# Fitting a nanobody to a mixed surface on NrdR

The site on NrdR, a transcriptional repressor from the Patescibacteria group, posed a mixed chemical problem: hydrophobic side chains lay among lysines, acidic residues and exposed backbone. A nanobody had to cover the oily parts while accommodating the polar ones. All structures and effects described here were computed, not measured.

Target sequence: MNCPKCHYNNTKVYDTRTTQSGKVTRRRRQCLECKHRFTTVEEVKIFDLMVKKRNGQEVIFSEKKLEQGIRKAFNKRPVDNAKIAKLVQDVIEDVLQASKNPISSVKVGKLVLKNLEKVDKVAFICYSAMFSNFDSVDDFINLVRPKS

Starting nanobody: QVQLQESGGGLVQAGGSLRLSCAASGNISSIRVTGWYRQAPGKERELVASIYSGGITNYADSVKGRFTISRDNAKNTVYLQMNSLKPEDTAVYYCAADTLGLSAKAYRNPEWMDYWGQGTQVTVSS

Co-folded model of the target and the binder:
Amino acid sequence: MNCPKCHYNNTKVYDTRTTQSGKVTRRRRQCLECKHRFTTVEEVKIFDLMVKKRNGQEVIFSEKKLEQGIRKAFNKRPVDNAKIAKLVQDVIEDVLQASKNPISSVKVGKLVLKNLEKVDKVAFICYSAMFSNFDSVDDFINLVRPKS
Amino acid sequence: QVQLQESGGGLVQAGGSLRLSCAASGNISSIRVTGWYRQAPGKERELVASIYSGGITNYADSVKGRFTISRDNAKNTVYLQMNSLKPEDTAVYYCAADTLGLSAKAYRNPEWMDYWGQGTQVTVSS
């Protein structure tokens, strides 16, 4: 790892911490030449995962787009950034567990809904209505009513 | 995990009746909607009828007035009563279920259902 200050090509790790359920590793590093200290973040990248849209188009899976869609479901209500980050990571874990490439956008959206339901009922309802194009009162009733 | 088992298919003459059964097992308390789909040879799988845990039902236009979907909660079984059968009703009939209870029009696309039975053949002779 090159030092960001002096560009020396060797640094040492003096502290390692894992966050977000073991998916992100933070390493504190020190340059062996200039002694500059800096932090690096290591995470698994999802390369080559494609999403098949409802119109048949295939696009690259985007964590940023996933996060944006989830945030919309909270409809500007205050929500902790850590809660959103965990929710995004939980959905990504479910997407990877599904072991499909391309994965359909329908499947991704259903995984979002299953995670949202555990976290925030209002966001779950909002996302459901947007995702499946609710156009009647019965759609909302069917979603929110517990079964008998 | 939800398991679905269809029964009641067979051969029947036009104008006749059949009742299909879909017995659910496993985590059945999580089911919010159950649907019957059918697939004729060379055709796409289509939603025939659905029933939500709250009792609301939906039907394809081609079966309205002839088919009735119902549920027996004590037996964890969903039925499709098929009356006035026509040769064009010939297909493999599938039971499907989902835990999210999304809009009825969303379930017109079979991809939105998570759990499926193996299918049962219905053949309507002239």
């Amino acid at each position: 790892m090159n030092c960001p200050k002096c560009h020396y090509n060797n640094t040492k790790v003096y502290d390692t911490r894992t966050t977000q359920s073991g998916k992100v590793t933070r390493r504190r590093r020190q340059c062996l030449e200039c002694k500059h200290r800096f932090t690096t973040v290591e995470e698994v990248k999802i390369f080559d995962l494609m999403v098949k849209k409802r119109n048949g188009q295939e696009v690259i899976f985007s964590e940023k787009k996933l996060e944006q869609g989830i945030r919309k479901a909270f409809n500007k209500r205050p929500v902790d950034n850590a809660k959103i980050a965990k929710l995004v990571q939980d959905v990504i874990e479910d997407v990877l567990q599904a072991s499909k490439n391309p994965i359909s956008s329908v499947k991704v959206g259903k995984l979002v809904l299953k995670n949202l339901e555990k976290v925030d009922k209002v966001a779950f309802i909002c996302y459901s209505a947007m995702f499946s194009n609710f156009d009647s009162v019965d759609d909302f009733i069917n979603l929110v009513r517990p079964k008998s | 995990q939800v398991q679905l088992q269809e029964s009641g298919g067979g051969l029947v003459q036009a104008g006749g009746s059949l009742r299909l059964s879909c017995a659910a097992s496993g985590n059945i308390s999580s089911i919010r909607v159950t649907g019957w789909y059918r697939q004729a040879p060379g055709k796409e799988r289509e939603l025939v009828a659905s029933i939500y845990s709250g009792g609301i039902t939906n039907y394809a236009d081609s079966v309205k007035g002839r088919f009735t979907i119902s549920r027996d909660n004590a037996k964890n079984t969903v039925y499709l009563q098929m009356n006035s059968l026509k040769p064009e009703d010939t297909a493999v009939y599938y039971c499907a279920a989902d835990t999210l209870g999304l809009s009825a029009k969303a379930y017109r696309n079979p991809e939105w259902m998570d759990y499926w039975g193996q299918g049962t053949q219905v053949t309507v002779s002239s």

Numbering runs sequentially along each chain, without an antibody scheme. Each candidate was made from the reference, the best design so far, and compared with it.

## CDR3 at the target's lysines and S132

The first candidate changed D to P at position 114, where the aspartate formed salt bridges with target K110 and K114. The binder's predicted hold was essentially unchanged. Proline only grazed K110, and several contacts elsewhere disappeared. Its rigidity may have offset the lost charge pairs.

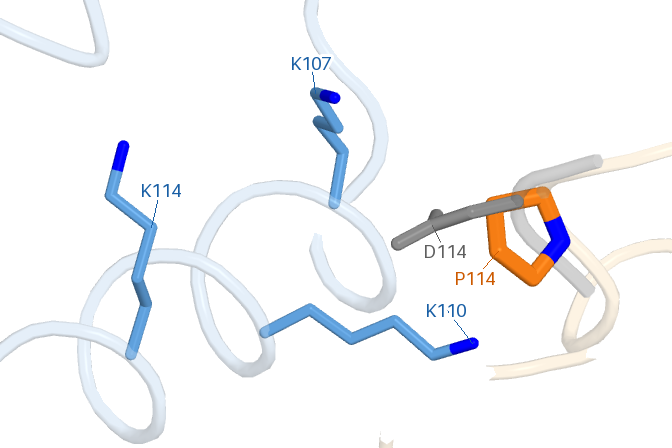
D to P at position 114 near target K107, K110 and K114, with the old side chain gray, the new one orange and target residues blue. Here and below, any dashes link polar atoms that lie close in one sampled model; the text follows the consensus of the predictions, so the two can differ.

Next came S to T at position 103. The serine hydrogen-bonded to the backbone of target S132 and lay against F134 and D139. The modeled complex suggested looser binding. Threonine kept only the F134 contact, so its extra methyl group probably disturbed a close polar fit.

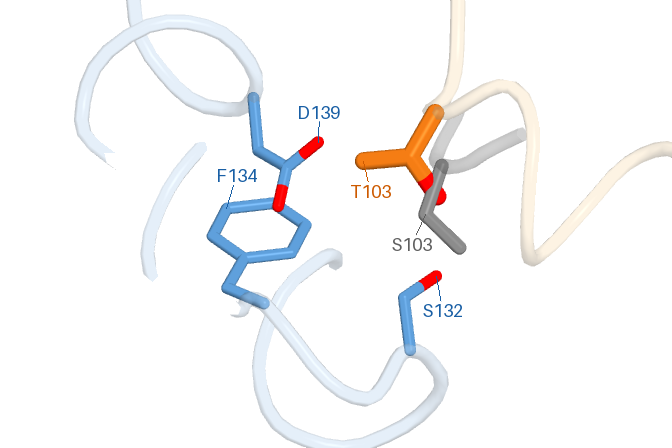
S to T at position 103, with target S132, F134 and D139.

The same serine was then replaced by a ring, S to Y at position 103. This candidate likely ranked far below the reference as a binder. Tyrosine rested on target S132 and F134 without the hydrogen bond, the pose shifted, and binder R32 and Y52 lost contacts. Both results suggested little room here.

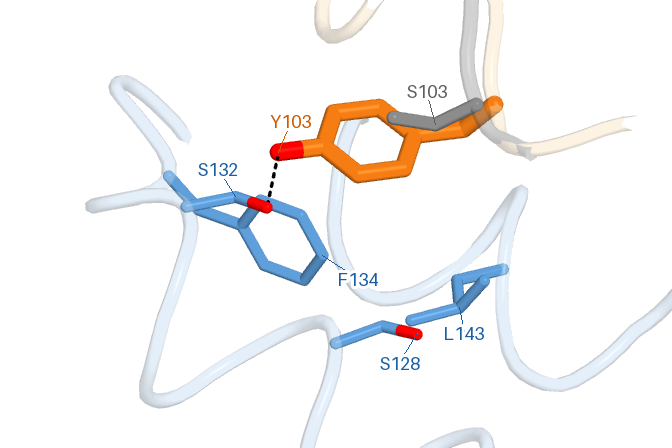
S to Y at position 103, with the old binder laid onto the new pose and target S128, S132, F134 and L143.

The edit D to S at position 114 again removed the partner of the two target lysines. It left the predicted hold looser. Serine made a hydrogen bond to K110, but perhaps offered neither aspartate's charge nor proline's rigidity.

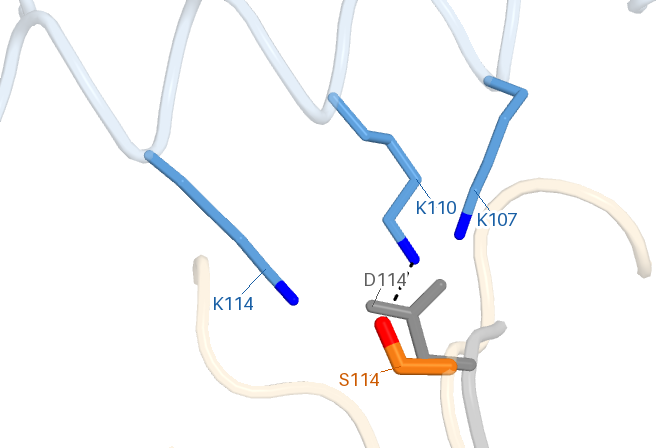
D to S at position 114, with target K107, K110 and K114.

## CDR1 and the target's tail

The edit R to E at position 32 replaced an arginine hydrogen-bonded to the backbone of target L143 and R145. The predicted outcome was a loss of affinity. Glutamate formed a salt bridge with R145 and touched K147, but it could not donate the old hydrogen bonds, and nearby target E117 may have repelled it.

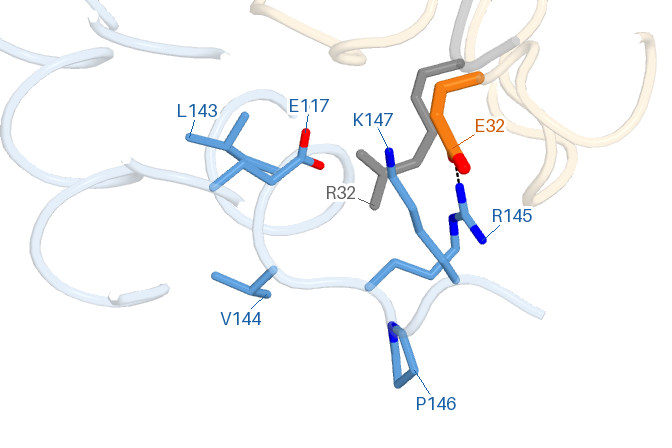
R to E at position 32, with target E117, L143, R145 and K147.

## CDR3 around target V106

The next candidate changed W to F at position 112. Tryptophan lay against target R54, V106, F131 and S132, while its backbone hydrogen-bonded to K110. The predicted hold tightened, and this candidate became the reference. Phenylalanine kept V106, F131 and the backbone bond, and binder S53 gained a backbone hydrogen bond to target S148. The smaller ring may have let the binder settle differently.

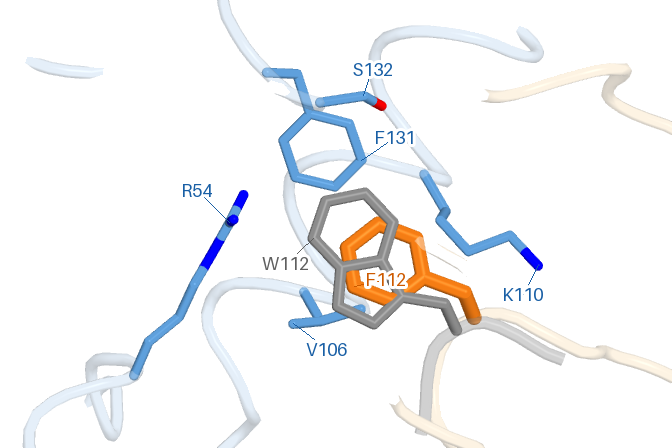
W to F at position 112, with target R54, V106, K110, F131 and S132.

The edit N to D at position 109 altered a residue that scarcely reached target V106. The model suggested no real change in binding. Aspartate was equally peripheral, and binder S53 lost its new bond, which therefore seemed dispensable.

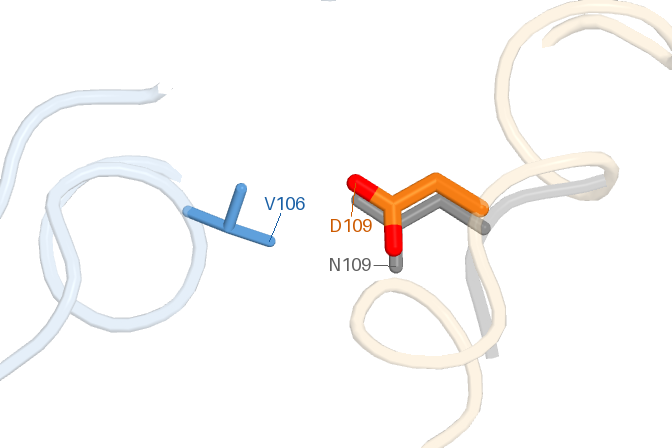
N to D at position 109, with target V106.

Nearby, E to H at position 111 replaced a glutamate resting on target V106. The candidate likely ranked below the reference. Histidine rested on V106 too, so the contacts did not explain the difference.

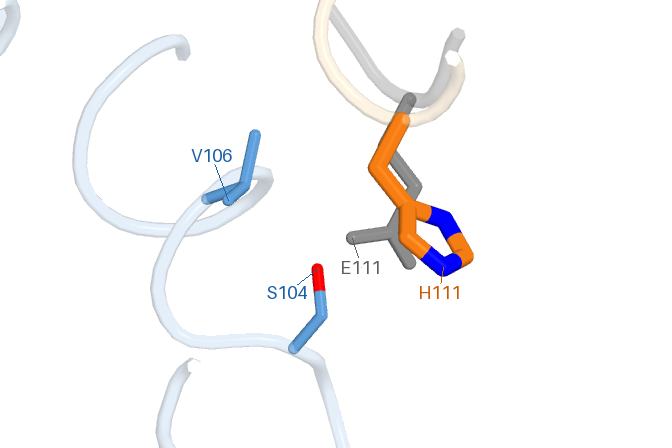
E to H at position 111, with target S104 and V106.

## The rim of the interface

One candidate combined I to Q at position 31 with I to V at position 56. The first isoleucine brushed target K147, and the second D138 and N142. The pair left the predicted hold about as it was. Glutamine found no steady partner and valine just reached N142, consistent with two peripheral positions.

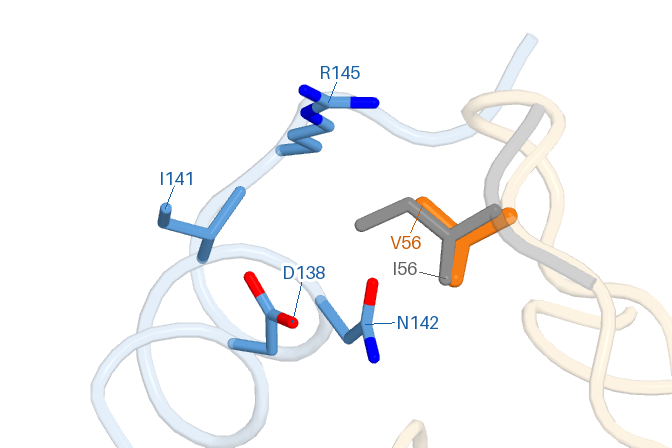
I to V at position 56, with target D138, I141, N142 and R145.

The edit S to G at position 29 affected a residue whose backbone hydrogen-bonded to target K147. Predicted affinity stayed about level. Glycine barely met K147, and binder S53 lost its bond to target S148, suggesting that these tail contacts contributed little.

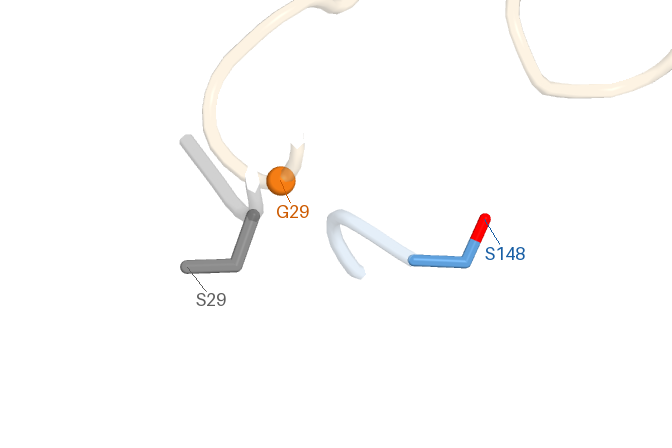
S to G at position 29, with target S148.

Another candidate paired I to E at position 56, on the fringe of target D138 and N142, with D to Y at position 114, the partner of target K110 and K114. The predicted hold loosened. Glutamate hydrogen-bonded to N142 but brought like charge close to D138, while tyrosine only skimmed K107 and K110. Repulsion, lost salt bridges or both could have been responsible.

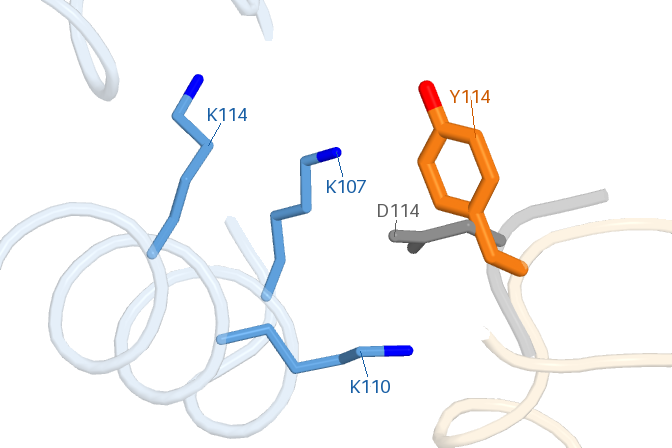
D to Y at position 114, with target K107, K110 and K114.

The edit I to R at position 31 replaced the isoleucine that brushed target K147. Modeled binding hardly changed. Arginine made the same faint contact, so this position probably lay too far out for its charge to matter.

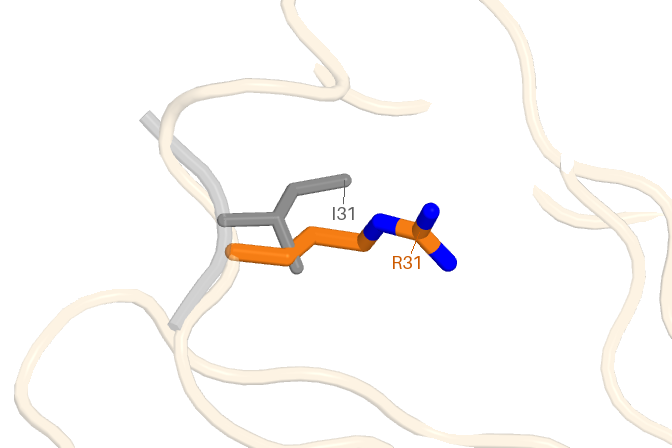
I to R at position 31, with no target residue close enough to be drawn.

## The acidic patch and the surrounding helices

The next candidate combined I to S at position 56 with A to R at position 104. Isoleucine lightly touched target D138 and N142, and alanine D139. The candidate likely ranked above the reference, and both edits were carried forward. Serine grazed N142, arginine's backbone hydrogen-bonded to D139, and binder S103 settled against target S132. A positive charge plausibly suited this acidic patch, but neither edit was tested alone.

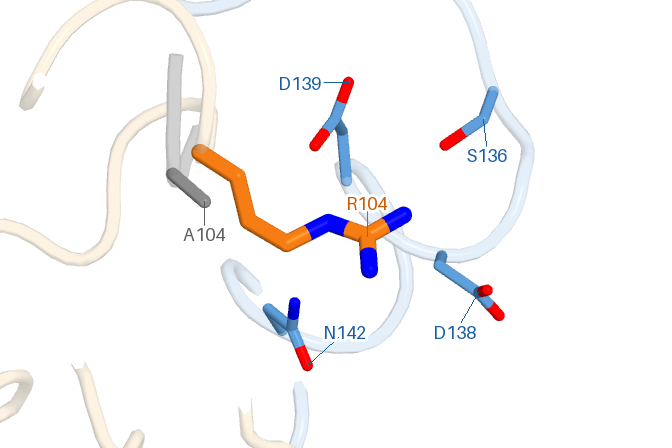
A to R at position 104, with target S136, D138, D139 and N142.

Then F to W at position 112 restored the original residue where phenylalanine contacted target V106, F131 and K110. It left the predicted hold much as it was. Tryptophan regained R54 and S132 without evident benefit, so phenylalanine's earlier advantage apparently depended on the surrounding design.

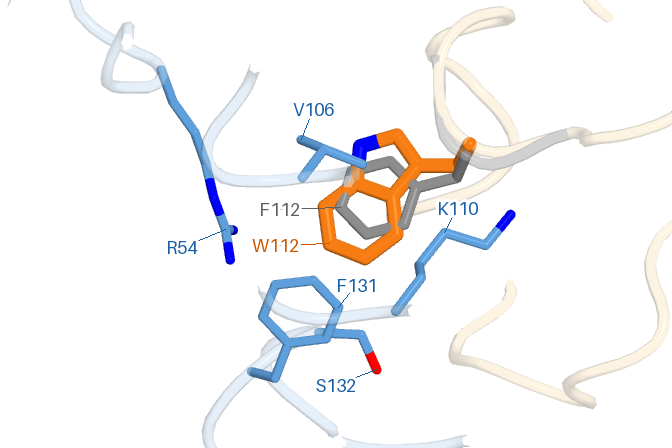
F to W at position 112, with target R54, V106, K110, F131 and S132.

The edit R to K at position 32 replaced an arginine that by now formed a salt bridge with target E117. No appreciable change in affinity was predicted. Lysine barely reached E117. Given the glutamate result, the sign of the charge may have mattered more than a particular bond.

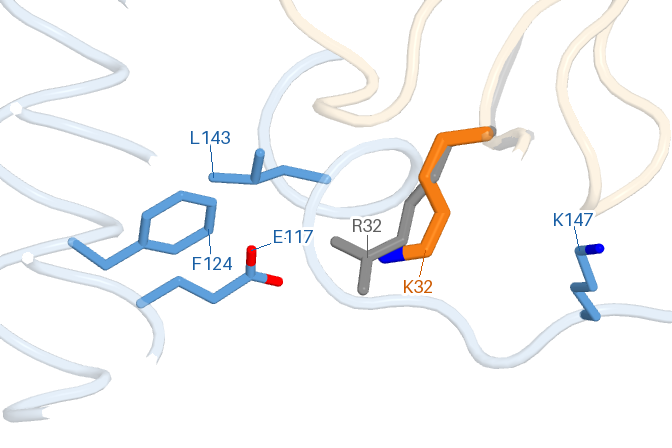
R to K at position 32, with target E117, F124, L143 and K147.

The edit S to A at position 29 revisited the residue bonded through its backbone to target K147. The predicted hold stayed about the same. Alanine kept that bond, which needed no side-chain hydroxyl.

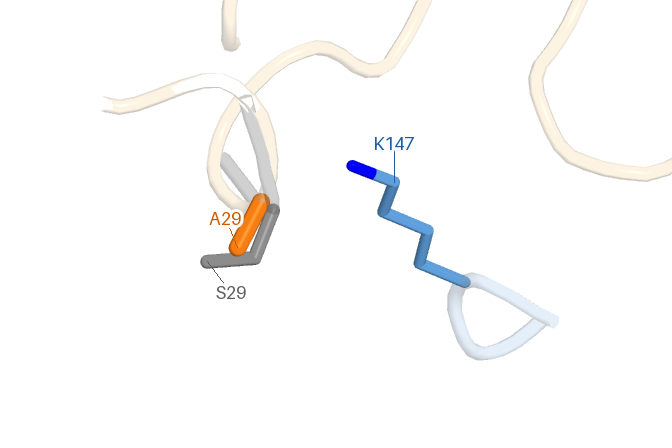
S to A at position 29, with target K147.

The edit F to P at position 112 removed the ring lying on target V106 and F131. The modeled complex suggested similar binding. Proline retained V106 and the backbone bond to K110, although binder L102 and A106 lost contacts. An aromatic ring seemed optional in this setting.

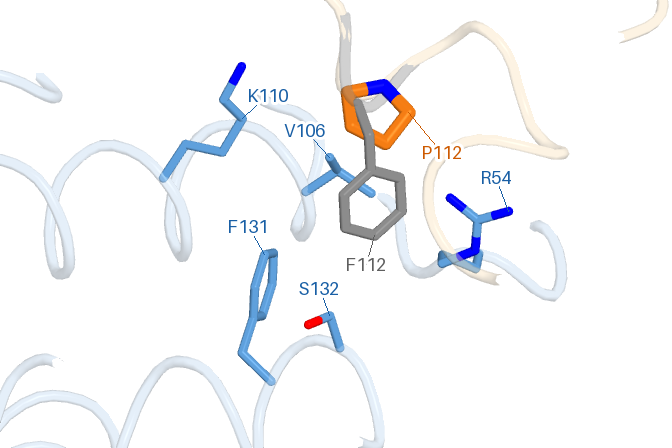
F to P at position 112, with target R54, V106, K110, F131 and S132.

The edit G to A at position 101 added a methyl group where glycine barely met target D139, N142 and L143. The candidate likely ranked above the reference and replaced it. Alanine packed against L143, while binder L102 lost contact with target L113 and S128. The methyl probably filled a small hydrophobic gap and may have steadied the loop.

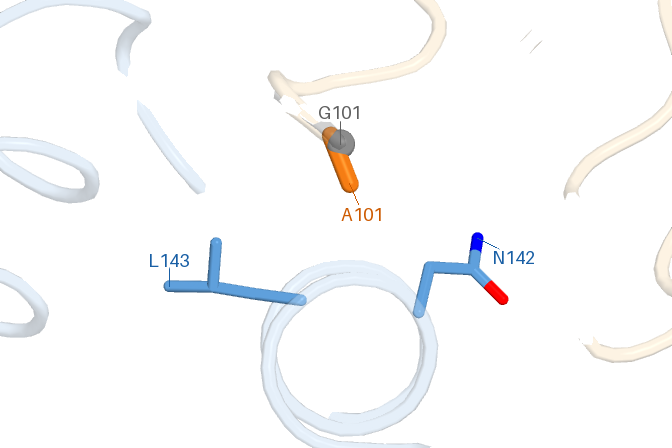
G to A at position 101, with target N142 and L143.

## What the target asked of a binder

The best design carried S56, A101, R104 and F112. It was predicted to bind far better than the starting nanobody, with a confidently modeled interface.

Final sequence: QVQLQESGGGLVQAGGSLRLSCAASGNISSIRVTGWYRQAPGKERELVASIYSGGSTNYADSVKGRFTISRDNAKNTVYLQMNSLKPEDTAVYYCAADTLALSRKAYRNPEFMDYWGQGTQVTVSS

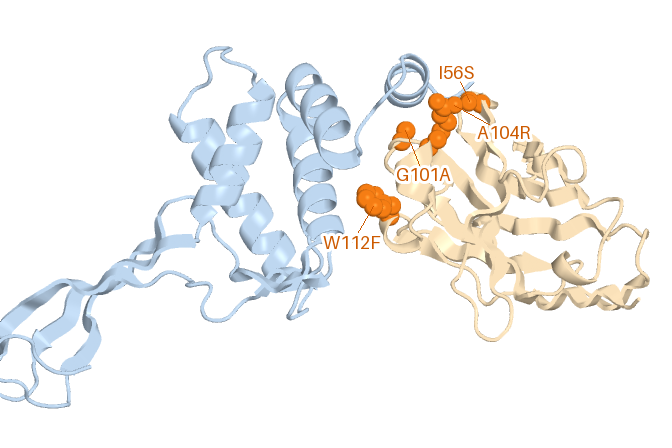
The final complex, with the target pale blue, the binder pale orange and side chains that differ from the start as orange spheres.

The predictions favored an interface carried by CDR3. Its hydrophobic residues covered the helices: binder L100 lay on target K110, L113, K114 and F124, A101 on L143, and L102 on F131 and S132. Position 112 accepted several hydrophobic rings, all touching target V106 and keeping the backbone bond to K110. Position 103 favored a small serine hydrogen-bonded to target S132.

Around this core, the favored design matched charges. Binder D98 and D114 met the target's lysines, K105 paired with target D135, and R32 with E117. Binder R104 formed a salt bridge with target D139 and a hydrogen bond with S136, while binder E111 hydrogen-bonded to target S104. Positions 29, 31 and 109 tolerated the edits tried.

The predictions argued against added bulk at binder position 103, glutamate at 32, histidine at 111 and serine at 114, although proline was tolerated there. Less certainly, since they were tried only together, they disfavored tyrosine at 114 and an acidic residue at 56 beside target D138.